Side-chain swaps in a nanobody against a bacterial mercury transporter

The target was a bacterial mercury transporter, or one domain of it: MTAIKVEGMSCEHCVQSVTKALESIPGLENIHVDLQKKQAQFTAKGPISMDLVHQAIRKIGFESSDMDS

The starting nanobody binder, numbered sequentially, was: QLQLVESGGGLVQAGGSLRLSCTASGRPDYMGWFRQGPGKEREFVALIGWSSGRTYYADSVKGRFTISRDNAKNTLYLQMNSLKSEDTAVYYCAAYLWDDSALGFVVYWGKGTRVTVSS

The predicted pose of the binder on its target:
């Protein structure tokens, strides 16, 4: 289970957009976006590029970063 | 529609090298390589951001494989050195294009090029 910080989400529509963007990345599974915690959580089938994950979220207008970087 | 054409696969002895190429019909946001070995699921190998040139590798190939691109030719490369039998797979080129209407990436796949590493 991997978690990332997502800043700028304010409503359920934002959660749906982040979820959809992450669903478009090959290998990501079990995606859960938590508005209250300002996090997205997921598992992966094998290695994934975290740059690709962060860019998908940034492209829809939110801030994305690693946990406790 | 983005078209991808891979080449460079073949038979090579363990310890040897191969260079794969993939030519894209348009400019992607990211390109990369995946592979599928016998009886295995398709797995990530390497990715490069097309504008940035930033690279990312699976741990299993780090230090042996090098991903690169030639922006002028819309061509992606994978230099594979120190090949092992476990590198035997069909290698697929992938191109990622961001689609605002889909709110996500659309991923295009090549048909694959076979790499066989013999002992």

Nothing was measured; all structures and outcomes were computed predictions.

In the first trial, Tyr56Asn with Phe105Val was predicted to make the complex form far less readily. In the template (the best design so far), Tyr56 had rested against target Ser49, while Phe105 had contacted target Leu52 and Ala56 and made a backbone hydrogen bond to Ser24. The variant could not be placed reliably, and neither swap could be blamed alone.

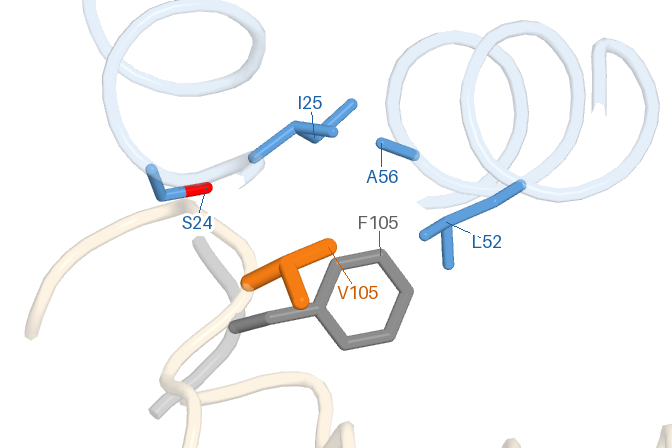
Phe105Val with target Ser24, Ile25, Leu52 and Ala56 (old side chain gray, new orange, target blue). Throughout, dashed lines are the polar contacts of just the one model drawn; the text counts only contacts that most of the models share.

With Leu47Tyr, recognition of the target was expected to deteriorate. Leu47 had lain against target Leu52, and no dependable binding mode emerged with tyrosine, perhaps because the ring lacked room.

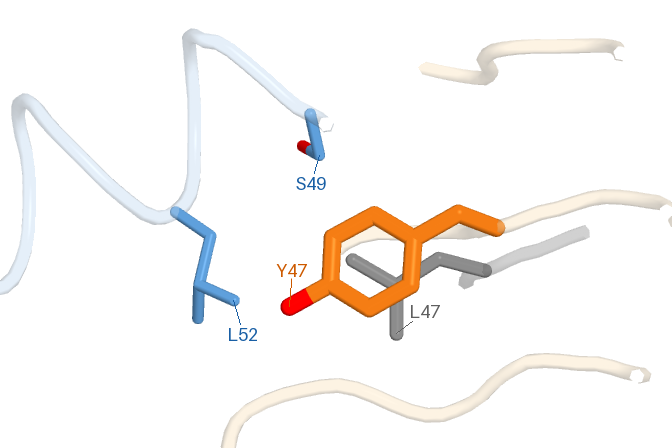
Leu47Tyr with target Ser49 and Leu52.

Phe105Leu sent predicted binding sharply downward and left the binder's position uncertain. Leucine is also hydrophobic, so target Leu52 and Ala56 apparently needed the size or flat face of the ring.

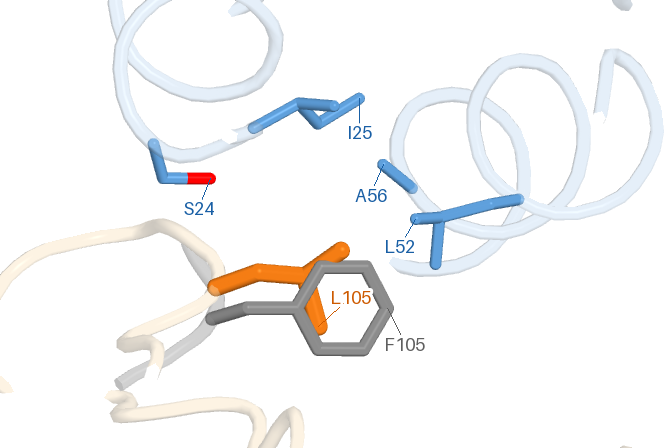
Phe105Leu with target Ser24, Ile25, Leu52 and Ala56.

Tyr30Phe with Ala102Met seemed unfavorable to modelled binding. Phe30 contacted target Asp51, Leu52 and Gln55 but lacked tyrosine's hydrogen bond to Asp51, while binder residue 102 only grazed target Lys20 before and after. The missing hydroxyl was a plausible cause, though the trial did not isolate it.

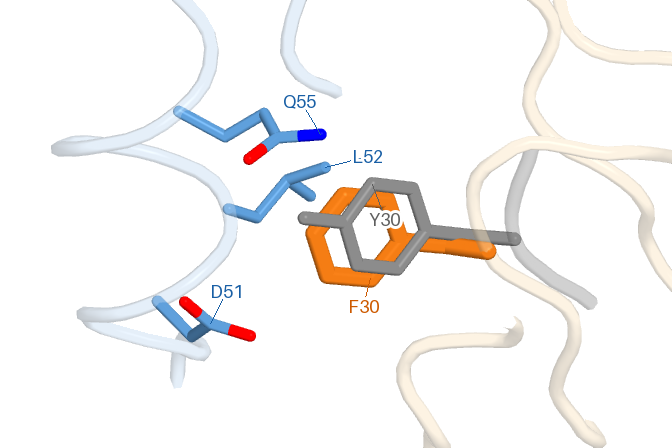
Tyr30Phe with target Asp51, Leu52 and Gln55.

Arg54Trp was predicted to be roughly neutral for binding. A salt bridge to target Asp51 gave way to packing against that residue, and binder Tyr56 gained contact with target Pro47. The new packing may have offset the lost charge pair. The template was unchanged.

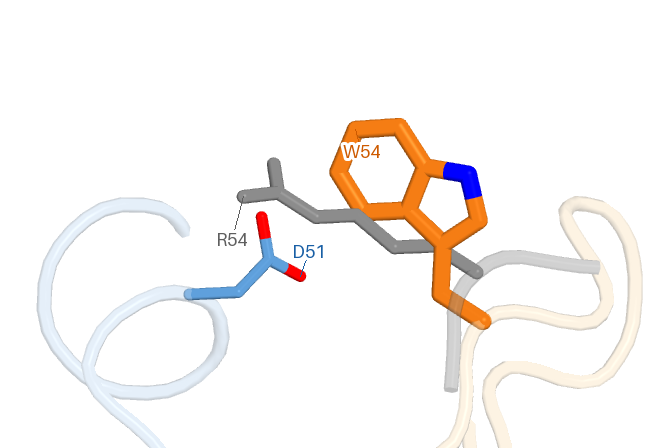
Arg54Trp with target Asp51.

Arg54Gly with Trp98Pro rendered the binder far less potent in the prediction, with no credible placement. The swaps removed both the arginine paired with target Asp51 and the indole covering target Ala56, Lys59 and Ile60. Glycine and proline might also have disturbed the shapes of their loops.

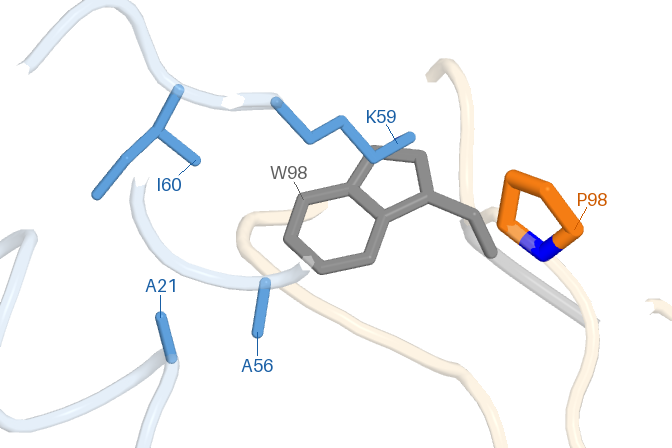
Trp98Pro with target Ala21, Ala56, Lys59 and Ile60.

When the binder underwent Leu103Gly, the complex was predicted to form more readily. Leu103 had touched target Ile60 and shared a backbone-to-backbone hydrogen bond with Ala21. Glycine only skimmed this surface, but neighboring binder Ala102 gained a backbone hydrogen bond to target Lys20, suggesting that a more flexible loop could settle differently. This variant became the template.

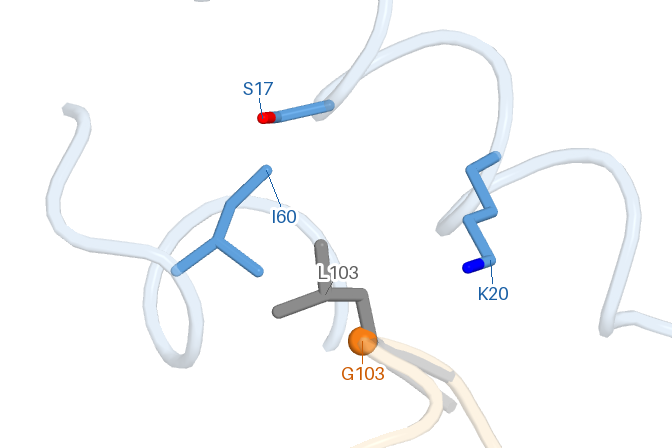
Leu103Gly with target Ser17, Lys20 and Ile60.

With Tyr96Asp, recognition was expected to deteriorate severely. Tyr96 had lain against target Pro26 and Leu52, and the variant found no reliable position. A short, charged side chain was probably a poor partner for that nonpolar patch.

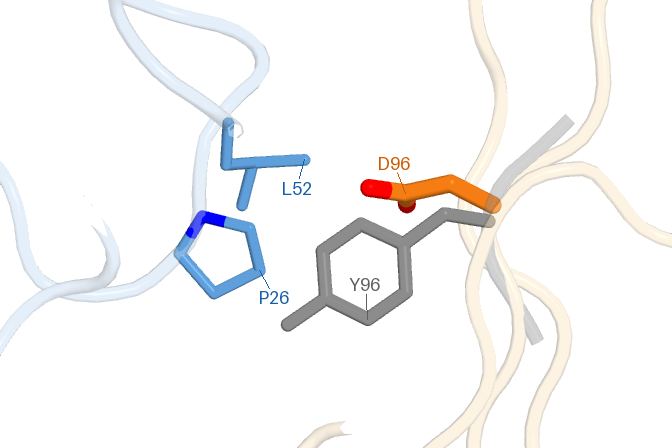
Tyr96Asp, overlaid on the earlier design's pose, with target Pro26 and Leu52.

For Tyr30Leu with Tyr56Thr, the direction of predicted binding was downward. Leu30 kept contact with target Leu52 but lost the hydrogen bond to Asp51. Thr56 merely brushed target Pro47 and Ile48, whereas tyrosine had leaned on Ser49 and Asp51. Either loss could have contributed.

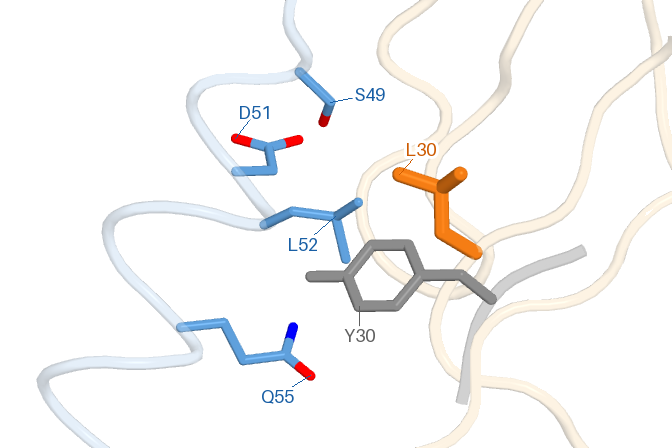
Tyr30Leu with target Ser49, Asp51, Leu52 and Gln55.

Phe105Leu, now placed in the Gly103 template, again seemed highly unfavorable to modelled binding. Phe105 had covered target Ile25, Leu52 and Ala56, and leucine gave no trustworthy complex. The altered loop evidently still depended on the ring.

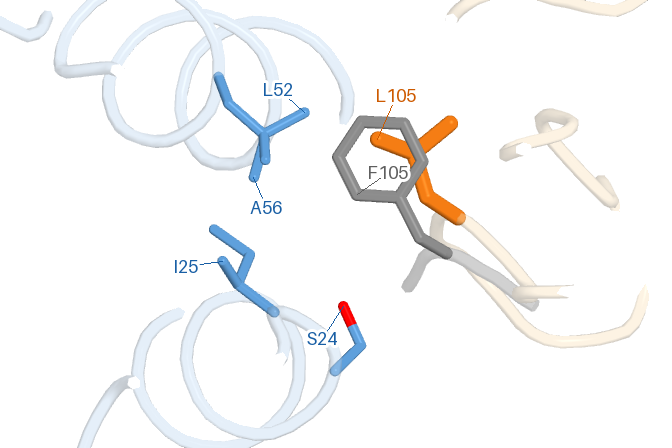
Phe105Leu, overlaid on the earlier design's pose, with target Ser24, Ile25, Leu52 and Ala56.

Tyr56Arg was predicted to be detrimental to binding. Tyrosine's packing against target Ser49 and Asp51 was replaced by a glancing contact with Ile48, and no salt bridge to Asp51 appeared. A rigid ring seemed to suit this stretch better than a flexible, charged chain.

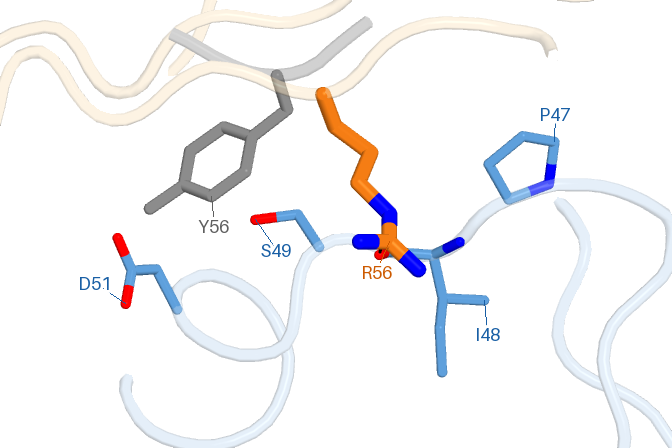
Tyr56Arg with target Pro47, Ile48, Ser49 and Asp51.

Tyr96Ile with Trp98Val greatly reduced the binder's computed potency and left its placement unresolved. Tyr96 had met target Pro26 and Leu52, and Trp98 had met target Ala56, Lys59 and Ile60. Smaller, branched side chains probably could not span these surfaces, although their separate effects were unknown.

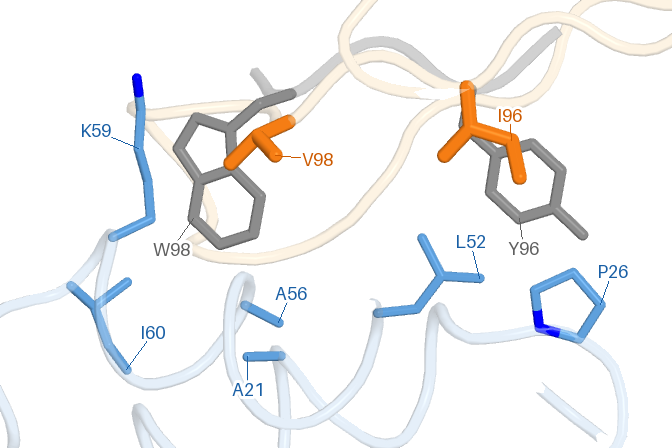
Trp98Val and Tyr96Ile with target Ala21, Pro26, Leu52, Ala56, Lys59 and Ile60.

After Phe105Tyr, the complex was predicted to form about as readily as before. Tyrosine kept the backbone hydrogen bond to target Ser24 and the packing against Ile25 and Leu52, though not Ala56. Retaining the ring appeared sufficient, but the swap was not carried forward from this trial.

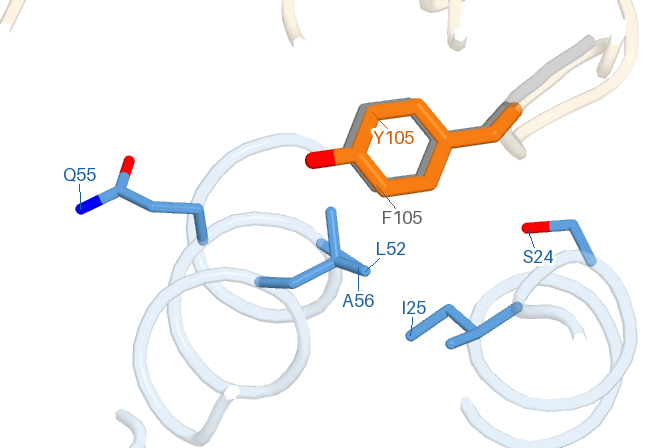
Phe105Tyr with target Ser24, Ile25, Leu52, Gln55 and Ala56.

With Ala102Ser, recognition was expected to continue essentially unaltered. The hydrogen bond to target Lys20 persisted, as suits a bond made by the binder's backbone. The template kept alanine.

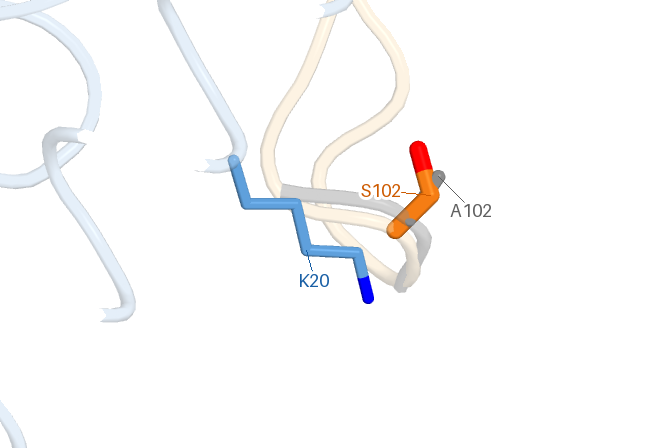
Ala102Ser with target Lys20.

Gly103Tyr moved predicted binding downward. Tyrosine packed against target Lys20 and Ile60 and restored the backbone bond with Ala21, but binder Ala102 lost its bond to Lys20. As with leucine, bulk here seemed to cost a loop arrangement worth more than the direct contacts it supplied.

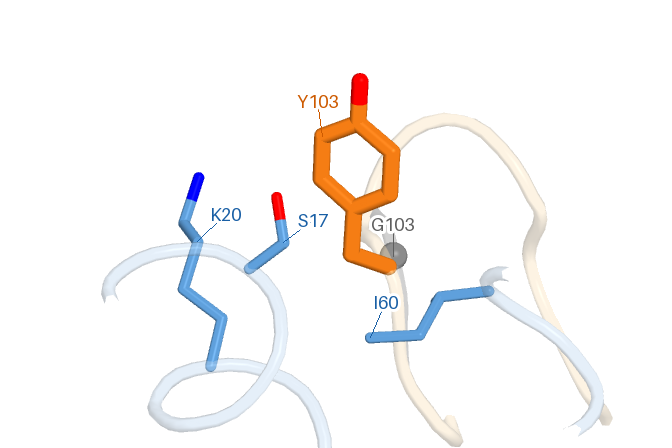
Gly103Tyr with target Ser17, Lys20 and Ile60.

Leu47Val seemed favorable to modelled binding and entered the template. Both side chains made only marginal contact with target Ser49 and Leu52, but binder Tyr56 gained packing against target Ile48, and binder Ala58 against target Pro47. The benefit was probably indirect, with the shorter side chain letting its neighbors approach the target loop.

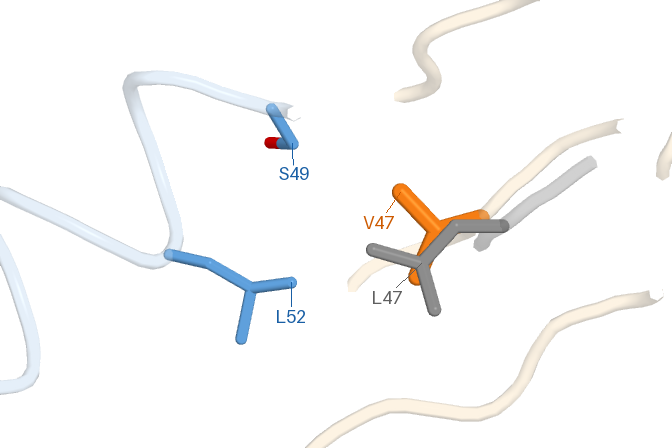
Leu47Val with target Ser49 and Leu52.

Tyr56Phe with Phe105Tyr was predicted to be beneficial for binding, and both swaps were kept. Phe56 preserved the contacts with target Pro47, Ile48 and Ser49. Tyr105 retained those with target Ser24, Ile25, Leu52 and Ala56 and added a hydrogen bond to the Leu52 backbone, while binder Ala58 lost contact with target Pro47. The new bond may have helped, but Phe105Tyr alone had been neutral in an earlier template, so neither swap could take sole credit.

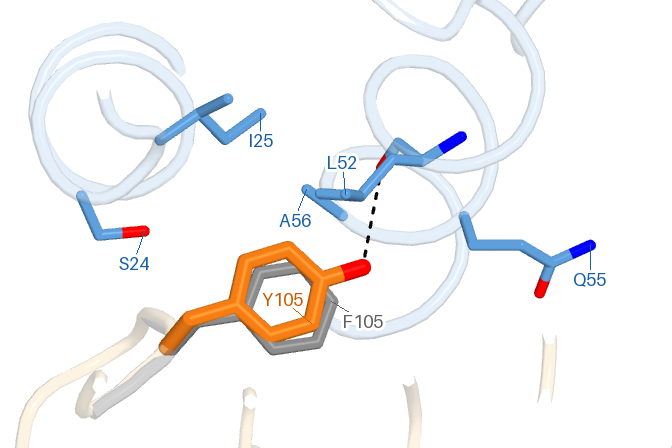
Phe105Tyr with target Ser24, Ile25, Leu52, Gln55 and Ala56.

Tyr30Trp rendered the binder far less potent in the prediction. Tryptophan still contacted target Asp51 and Leu52 and added packing and a hydrogen bond with Gln55. However, the bond to Asp51 disappeared, as did the one from binder Tyr105 to the target Leu52 backbone. The larger ring may have shifted the interface enough to break both.

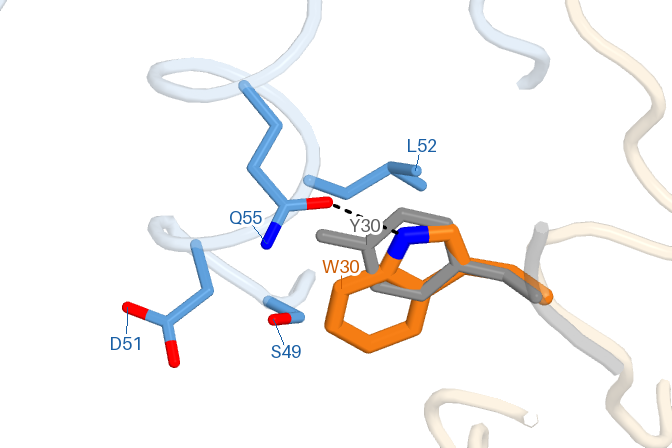
Tyr30Trp with target Ser49, Asp51, Leu52 and Gln55.

When the binder underwent Tyr30Val with Tyr105Val, the complex was expected to form far less readily, and no reliable arrangement was found. Valine could supply neither the rings that had met target Leu52 nor the hydroxyls bonded to Asp51 and the Leu52 backbone. The trial did not separate the two losses.

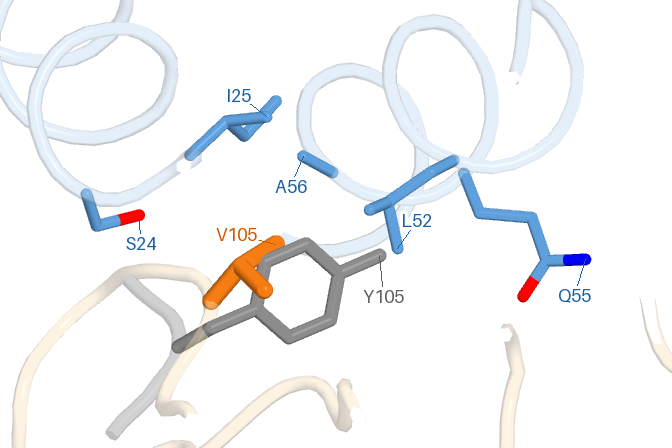
Tyr105Val with target Ser24, Ile25, Leu52, Gln55 and Ala56.

The best design overall carried Leu47Val, Tyr56Phe, Leu103Gly and Phe105Tyr. Its interface was modelled with confidence, and its predicted binding was far better than that of the starting nanobody.

Its sequence was: QLQLVESGGGLVQAGGSLRLSCTASGRPDYMGWFRQGPGKEREFVAVIGWSSGRTFYADSVKGRFTISRDNAKNTLYLQMNSLKSEDTAVYYCAAYLWDDSAGGYVVYWGKGTRVTVSS

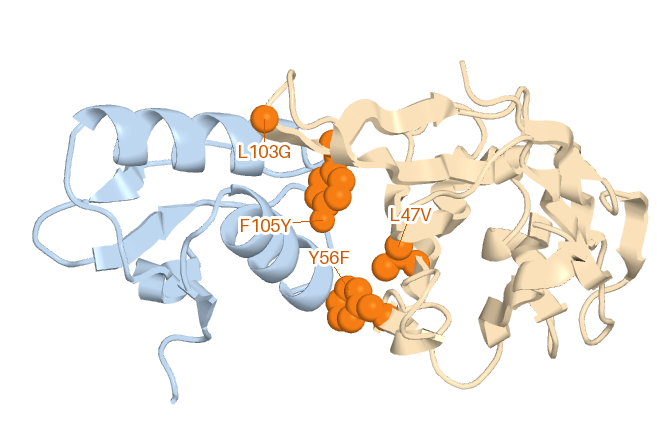
The final complex, with the target pale blue, the binder pale orange and side chains differing from the start as orange spheres.

The predictions favored a binder that laid aromatic rings over the target's largely nonpolar surface around Leu52. Binder position 105 needed phenylalanine or tyrosine against target Ile25, Leu52 and Ala56. Tyr96 covered target Pro26 and Leu52, and Trp98 covered target Ala56, Lys59 and Ile60, although Trp98 was never swapped alone. Position 56 likewise did best with a ring along the target loop from Pro47 to Ser49. At binder position 30, tyrosine was the only residue tried that was seen to hydrogen-bond to target Asp51.

Around these rings, the predictions favored smaller binder residues, namely valine at 47 and glycine at 103, apparently because they let neighbors engage. Position 54 tolerated tryptophan and position 102 tolerated serine. The salt bridge from binder Glu41 to target Lys45 went untested, as did the packing of binder Phe44 and Val107 against target Pro47 and Pro26, respectively. The changes to avoid were aliphatic or charged replacements for the central rings, bulk at 47 or 103, and swaps at 30 that gave up the bond to target Asp51, even when they added other contacts.